User: What is the target, and where does the binder sit on it?

Expert: The target is a peptidyl-prolyl cis-trans isomerase, an enzyme that speeds rotation about the peptide bond preceding proline. The site is a pocket lined with aromatic and aliphatic side chains and rimmed by loops.

User: The target sequence is: MALEITEHHTPTDGAEAKNGDTVSVHYTGTLTDGTVFDSSAGRQPISFTLGAGQVIKGWDQGLLGMRIGGKRTLTIGHELAYGEAGFPGAIPPRATLIFDVELVGIN

The starting binder, a 117-residue nanobody, is: QLQLVESGGGLVQAGGSLRLSCTASGSIYVMGWFRQGPGKEREFVAVIGPFTGNIYYVDSVKGRFTISRDNAKNTLYLQMNSLKSEDTAVYYCAAVHIPAKEGLRYWGKGTRVTVSS

Structure prediction before any mutation:
Amino acid sequence: MALEITEHHTPTDGAEAKNGDTVSVHYTGTLTDGTVFDSSAGRQPISFTLGAGQVIKGWDQGLLGMRIGGKRTLTIGHELAYGEAGFPGAIPPRATLIFDVELVGIN
Amino acid sequence: QLQLVESGGGLVQAGGSLRLSCTASGSIYVMGWFRQGPGKEREFVAVIGPFTGNIYYVDSVKGRFTISRDNAKNTLYLQMNSLKSEDTAVYYCAAVHIPAKEGLRYWGKGTRVTVSS
């Protein structure tokens, strides 16, 4: 349920990401025990329409207001991620997901 | 741009076996197989995460299909044994980006599997 946002770098210039923007994000996701379950490192960033439900709710909420170059850690309770069921084979039931994210594009 | 290329489909008699392959143009943490039968929506078949033991199958294929991966080759496999006519479908390899919902996943173009009686 809780979404915790830790700002690591907050640029002061440029547009803020808002609902309806197409954003491009680099990320690394870990479970609370430190297990990395997914990362864009060494690959293209993921691009999507912010606020459109194309990503888990914790991302739609936690990326708002970022500017290009911004870096955050998103700690996302399971209700804003994959919930009771999880994602079999990858995410356990009721898992809290921790994402380090960097916004690299707004179109 | 991430590319996924499936191969290994074909025509096989019921009870037979096929092995599907999917080569990715880059490393992927979570990969899976989906399929779309005639007149049906695409359905989940199997997923494999980055760690040993993180494998899940839809109930209808358990015991018959085995998913595996070779991370050095960025290649995903699906060994399909004891094939049944209901396994007839186009099989798609998918990169499962965990933050992304199903509508935003990367898909291959598919490989056709036809199981004849």
């Amino acid at each position: 349920m809780a979404l915790e946002i830790t700002e690591h770098h907050t640029p002061t210039d440029g547009a803020e990401a808002k609902n309806g923007d197409t954003v491009s994000v680099h990320y690394t996701g870990t479970l609370t025990d430190g297990t990395v379950f997914d990362s864009s490192a060494g690959r293209q960033p993921i691009s999507f329409t912010l606020g459109a439900g194309q990503v888990i709710k914790g991302w739609d909420q936690g990326l708002l207001g970022m500017r290009i170059g911004g870096k955050r850690t998103l700690t996302i309770g399971h209700e804003l991620a994959y919930g009771e069921a999880g994602f079999p084979g990858a995410i356990p039931p009721r898992a809290t997901l921790i994402f380090d994210v960097e916004l690299v594009g707004i179109n | 741009q991430l590319q996924l290329v499936e191969s290994g489909g074909g025509l096989v008699q019921a009870g037979g076996s096929l092995r599907l392959s999917c080569t990715a143009s880059g490393s992927i943490y979570v990969m899976g197989w989906f399929r779309q039968g005639p007149g049906k929506e695409r359905e989940f078949v199997a997923v494999i995460g980055p760690f040993t033991g993180n494998i899940y199958y839809v109930d209808s294929v358990k015991g018959r299909f085995t998913i595996s991966r070779d991370n050095a080759k960025n290649t995903l496999y699906l060994q399909m044994n004891s094939l049944k006519s209901e396994d007839t479908a186009v099989y798609y390899c998918a990169a499962v980006h965990i933050p992304a919902k199903e509508g935003l996943r990367y898909w291959g173009k598919g490989t056709r599997v036809t199981v004849s009686s």

How should I read the results?

Expert: All structures and binding outcomes here are computational estimates, and none has been measured. Numbering runs sequentially along each chain and follows no antibody scheme.

User: Might the mutant with S to K at position 27 and V to F at position 96 be expected to bind more poorly than the start?

Expert: No, it is predicted to bind better, and it becomes the running best. Binder S27 makes a backbone hydrogen bond to target R43, whereas K27 only grazes that residue. Binder F96, like the valine, rests against target F87, and binder H97 gains contact with target I46. Pairing two aromatic rings may help, but neither substitution can be credited alone.

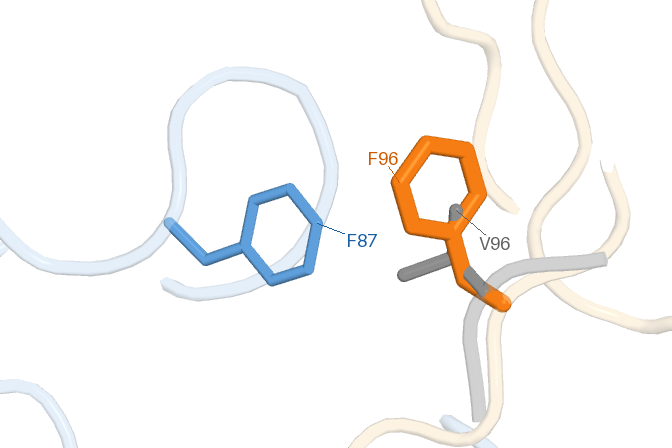
V to F at position 96 beside target F87, with the old side chain gray, the new one orange and target residues blue. Here and below, any dashes link polar atoms that lie close in one sampled model; the discussion ignores those that don't recur across predictions.

User: Which direction does affinity move with I to A at position 98 and K to F at position 101?

Expert: Sharply downward, by prediction. In the running best, binder I98 nestles against target F37, D38, F87 and I91, while binder K101 lies along target Q54, V55 and I56. Both also make backbone hydrogen bonds. The mutant cannot be placed reliably, so its contacts are unknown. Losing the isoleucine's hydrophobic bulk is a plausible cause, though position 101 may contribute.

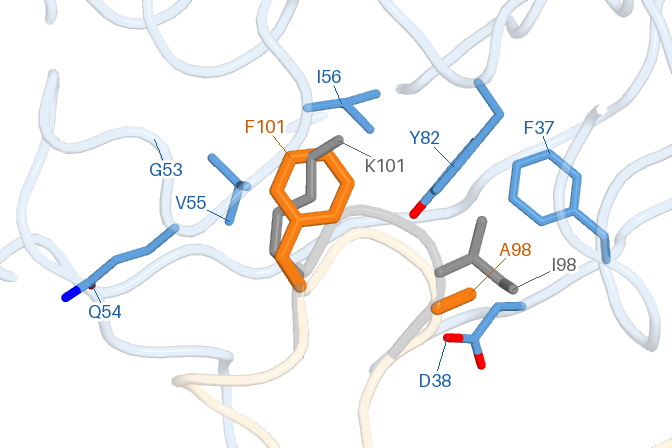
I to A at position 98 and K to F at position 101, with target F37, D38, Q54, V55 and I56.

User: Briefly: P to A at position 99 and binding?

Expert: It impairs predicted binding. Binder P99 sits against target Y27, W59 and F99. Alanine keeps the backbone hydrogen bond with target I56 but no longer reaches target Y27, and several contacts shift around the rim. The smaller side chain probably underfills this aromatic pocket.

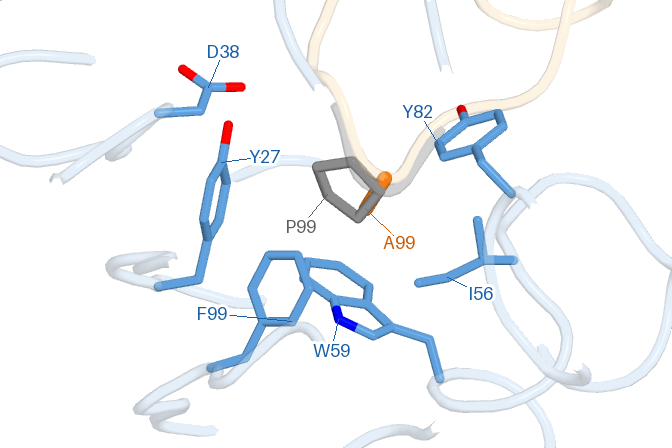
P to A at position 99, with target Y27, I56, W59 and F99.

User: Where does the mutant with Y to F at position 29 and V to P at position 30 stand relative to the running best?

Expert: Behind it in predicted binding. Binder Y29 covers target V36 through S39, but F29 merely brushes target R43. Binder position 30 trades target A90 for D38. Proline may reshape the loop, or the missing hydroxyl may matter; this pair cannot separate the two.

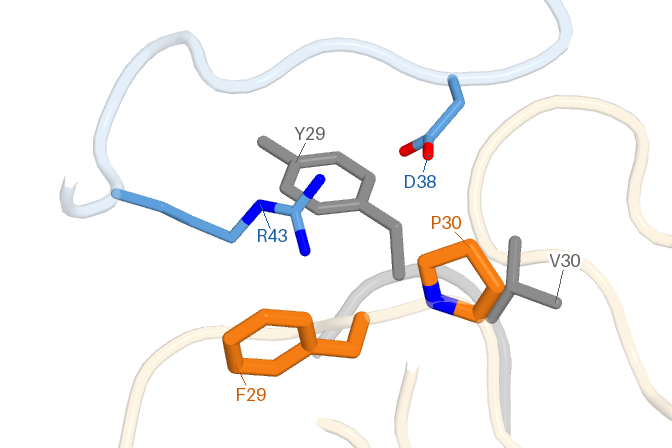
Y to F at position 29 and V to P at position 30 near target D38 and R43, with the old binder laid onto the new pose.

User: Might G to N at position 49 be expected to weaken binding?

Expert: No, stronger binding is expected, and N49 joins the running best. The glycine's backbone hydrogen bond with target G89 gives way to a bond from asparagine to the backbone of target F37. Binder K27 also gains a hydrogen bond to target G42 and settles against R43, while binder Y29 and V30 lose contacts. The new polar anchor may seat the nanobody more favorably.

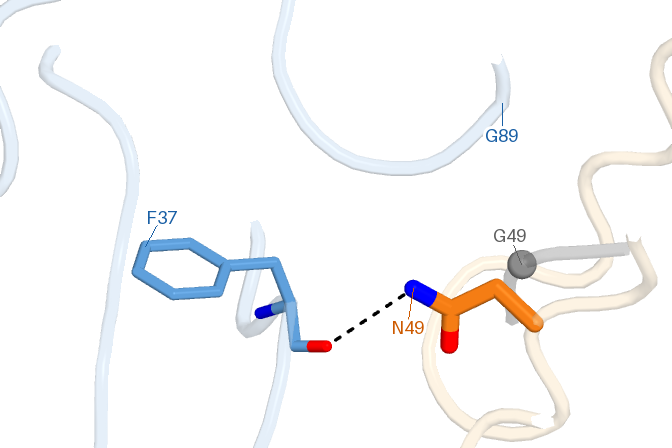
G to N at position 49, with target F37 and G89.

User: Which way does affinity move with N to I at position 49 and H to V at position 97?

Expert: Downward, in the prediction. Binder I49 touches target A90, but its side chain cannot replace the hydrogen bond to target F37. Binder V97 stays against target Y27 and I46, without histidine's bond to that tyrosine. Binder K27 also loses its bond to target G42. Any of these polar losses could contribute.

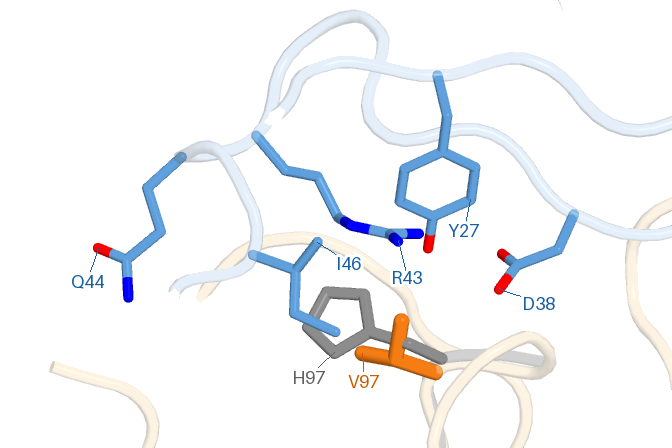
H to V at position 97, with target Y27, R43 and I46.

User: Briefly: T to W at position 52 and binding?

Expert: It greatly impairs modelled binding. Binder T52 touches target F37, and tryptophan reaches V36 as well. However, binder K27, Y29 and F51 lose packing against target G42, R43 and F37, respectively. The bulky ring seems to gain its contact by disturbing the wider fit.

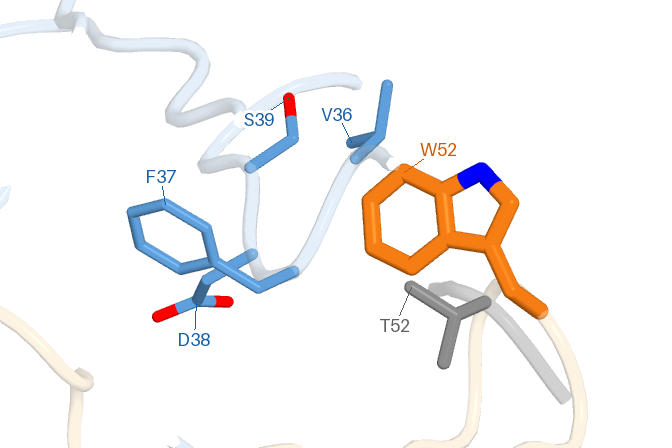
T to W at position 52 near target V36 through S39, with the old binder laid onto the new pose.

User: Where does H to I at position 97 stand against the running best?

Expert: Level with it in predicted binding, so histidine stays. Isoleucine keeps the contacts with target Y27 and I46 while giving up the hydrogen bond to the tyrosine. That bond therefore looks dispensable, which casts suspicion on position 49 in the earlier mutant changing both 49 and 97.

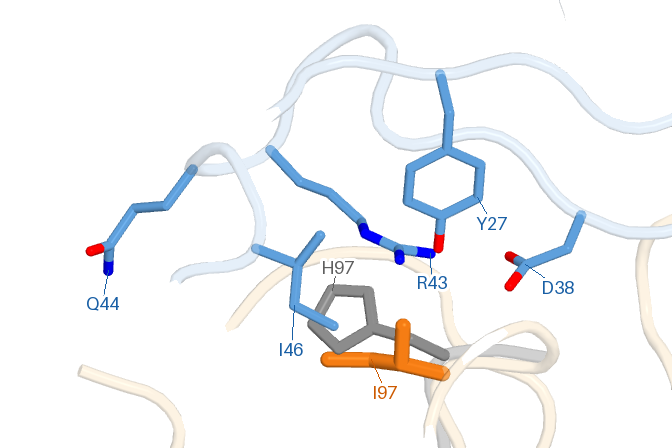
H to I at position 97, with target Y27, R43 and I46.

User: Might F to H at position 96 with R to W at position 105 be expected to bind more poorly?

Expert: No, predicted binding is similar, and neither substitution is kept. Both binder positions lean on target F87 before and after. That ring appears to accept varied partners, although opposing effects of the two substitutions could cancel.

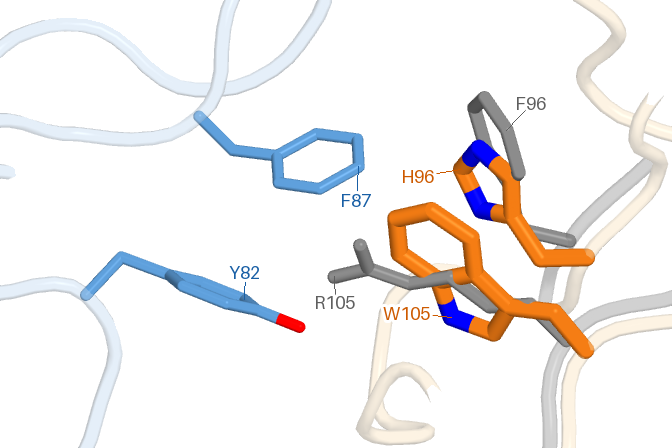
F to H at position 96 and R to W at position 105, with target Y82 and F87.

User: Which direction does affinity take with N to L at position 49?

Expert: Computed affinity goes down. Leucine, like isoleucine, touches target A90 and forfeits the hydrogen bond to the backbone of target F37. Binder F51 and Y56 also lose contact with target F37 and P88, respectively. Because leucine is close to asparagine in size, the polar amide is probably what matters here.

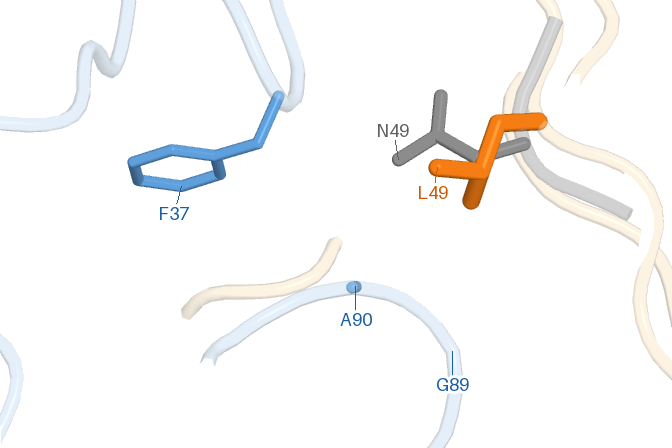
N to L at position 49, with target F37, G89 and A90.

User: Briefly: I to T at position 28, P to V at position 99, and binding?

Expert: No appreciable effect is predicted, so the running best stands. Binder position 28 loses its backbone hydrogen bond to target R43 and makes no lasting contact. Binder V99 keeps the backbone bond with target I56 and the contacts with target W59 and F99, exchanging target Y27 for V55 and I56. Valine may fill the pocket better than alanine, although it is not tested alone.

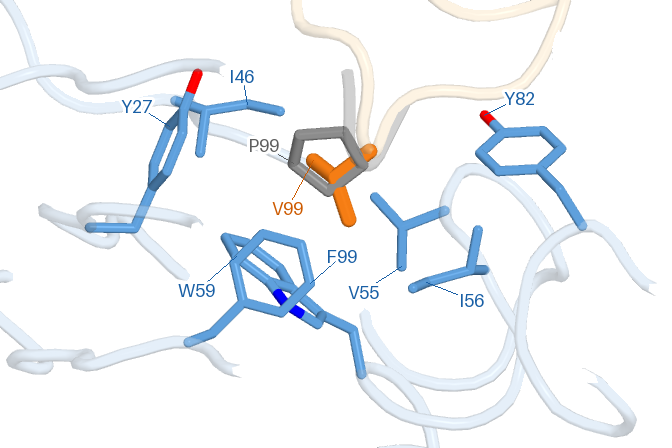
P to V at position 99, with target Y27, V55, I56, W59 and F99.

User: Where does H to F at position 97 stand relative to the running best?

Expert: About level in expected binding, and it is not carried forward. Phenylalanine keeps target I46 but loses both the hydrogen bond and the packing with target Y27. This again suggests that binder position 97 does not depend on that tyrosine.

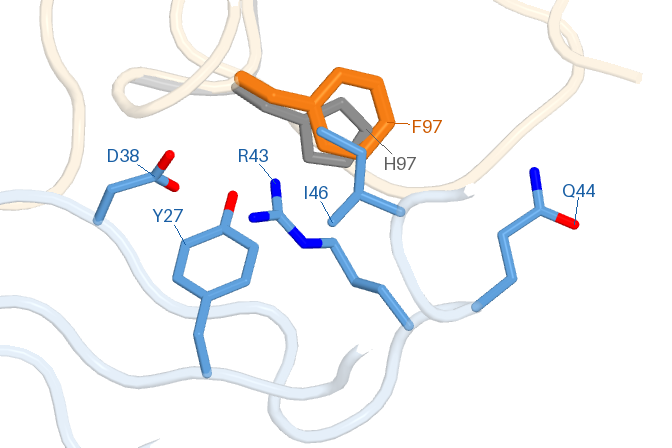
H to F at position 97, with target Y27, R43 and I46.

User: Might the mutant with L to Y at position 104 be expected to bind more poorly?

Expert: Yes, much poorer binding is expected. Binder L104 lies against target F48 and Q54, whereas tyrosine meets target F87, on another part of the rim. Binder K27 also loses its hydrogen bond to target G42. The larger, more rigid side chain may not fit the space leucine occupies.

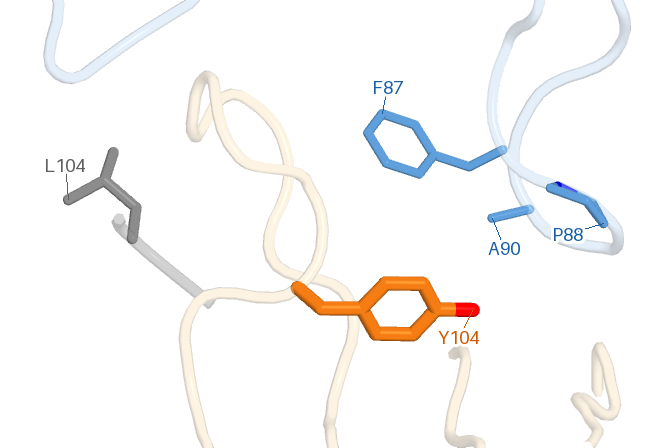
L to Y at position 104 near target F87, P88 and A90, with the old binder laid onto the new pose.

User: Which way does affinity move with A to W at position 100?

Expert: Steeply downward, as modelled. The backbone hydrogen bond to target Y82 survives, and tryptophan adds contacts with target F48, Q54 and V55, while binder F44 loses target P88. These contacts do not explain so large a drop, though crowding in the pocket is one possibility.

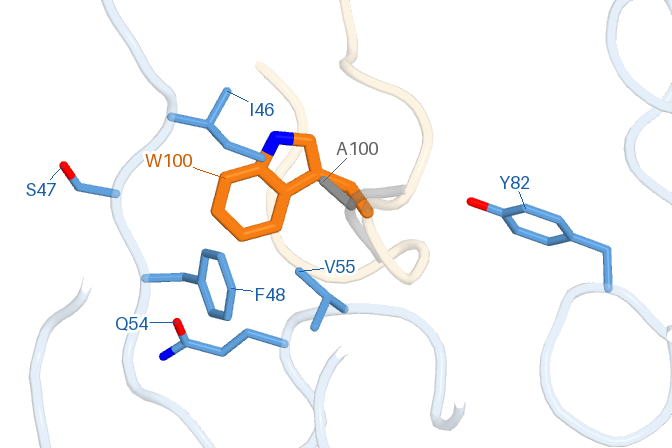
A to W at position 100, with target F48, Q54, V55 and Y82.

User: Briefly: H to E at position 97 and binding?

Expert: It improves predicted binding, and E97 enters the running best. Glutamate gives up histidine's contacts with target Y27, stays against target I46 and forms a salt bridge with target R43. Since isoleucine and phenylalanine only match histidine, the complementary charge is the likely source of the gain.

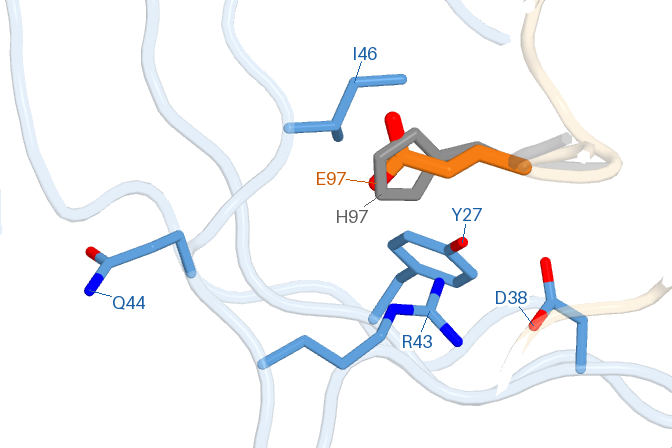
H to E at position 97, with target Y27, R43 and I46.

User: Where does the mutant with V to Y at position 47 and F to W at position 96 stand?

Expert: Behind the running best in predicted binding. Binder V47 touches target G89, while tyrosine spreads over target P88, G89 and A90 and hydrogen bonds to their backbone. Binder W96 remains on target F87, and binder N54 gains a bond to target G89. The richer contacts leave the decline unexplained, and neither substitution can be blamed alone.

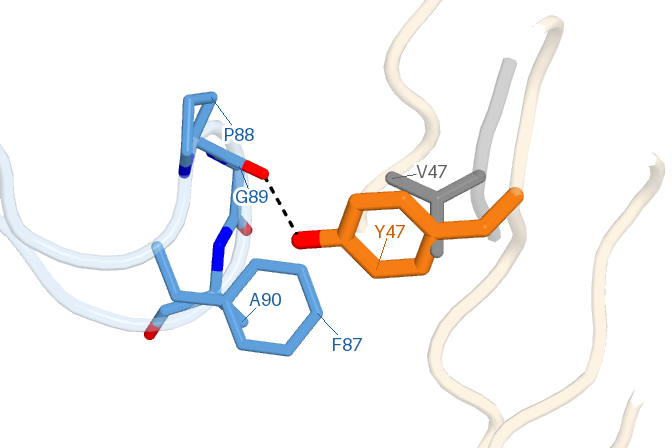
V to Y at position 47, with target F87, P88, G89 and A90.

User: Which design ranks best overall?

Expert: The best is: QLQLVESGGGLVQAGGSLRLSCTASGKIYVMGWFRQGPGKEREFVAVINPFTGNIYYVDSVKGRFTISRDNAKNTLYLQMNSLKSEDTAVYYCAAFEIPAKEGLRYWGKGTRVTVSS

It carries S to K at position 27, G to N at position 49, V to F at position 96 and H to E at position 97. It is predicted to bind far better than the start, with moderate confidence in the modelled interface.

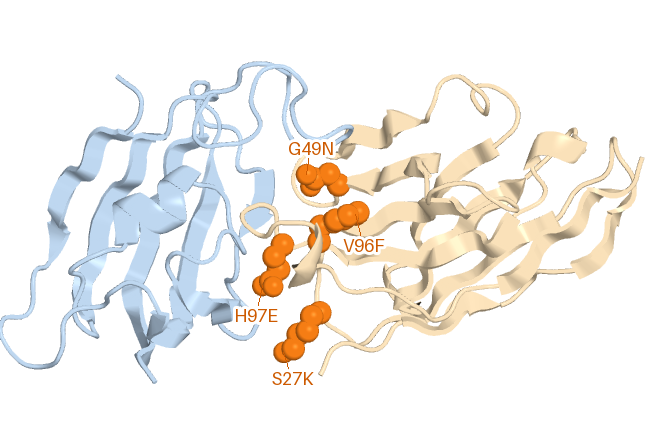
The whole final complex, with the target pale blue, the binder pale orange and side chains that differ from the start as orange spheres.

User: What does this target want from a binder?

Expert: The predictions favor a loop that fits the pocket closely and is held by backbone hydrogen bonds. Binder positions 98 to 101 form that core: a hydrophobic isoleucine at 98, proline or perhaps valine at 99, a small residue at 100, and lysine at 101 lying along target Q54 to I56. Nearby, leucine is favored over tyrosine at 104.

Around the rim, they favor specific polar partners: an amide at binder position 49 for the backbone of target F37, and a negative charge at binder position 97 for target R43. Binder K27 and F96 are supported only as a pair.

They disfavor shrinking binder position 99 to alanine, putting an aliphatic side chain in place of N49, and placing large aromatics at 52, 100 or 104. Extra contact alone does not ensure better predicted binding.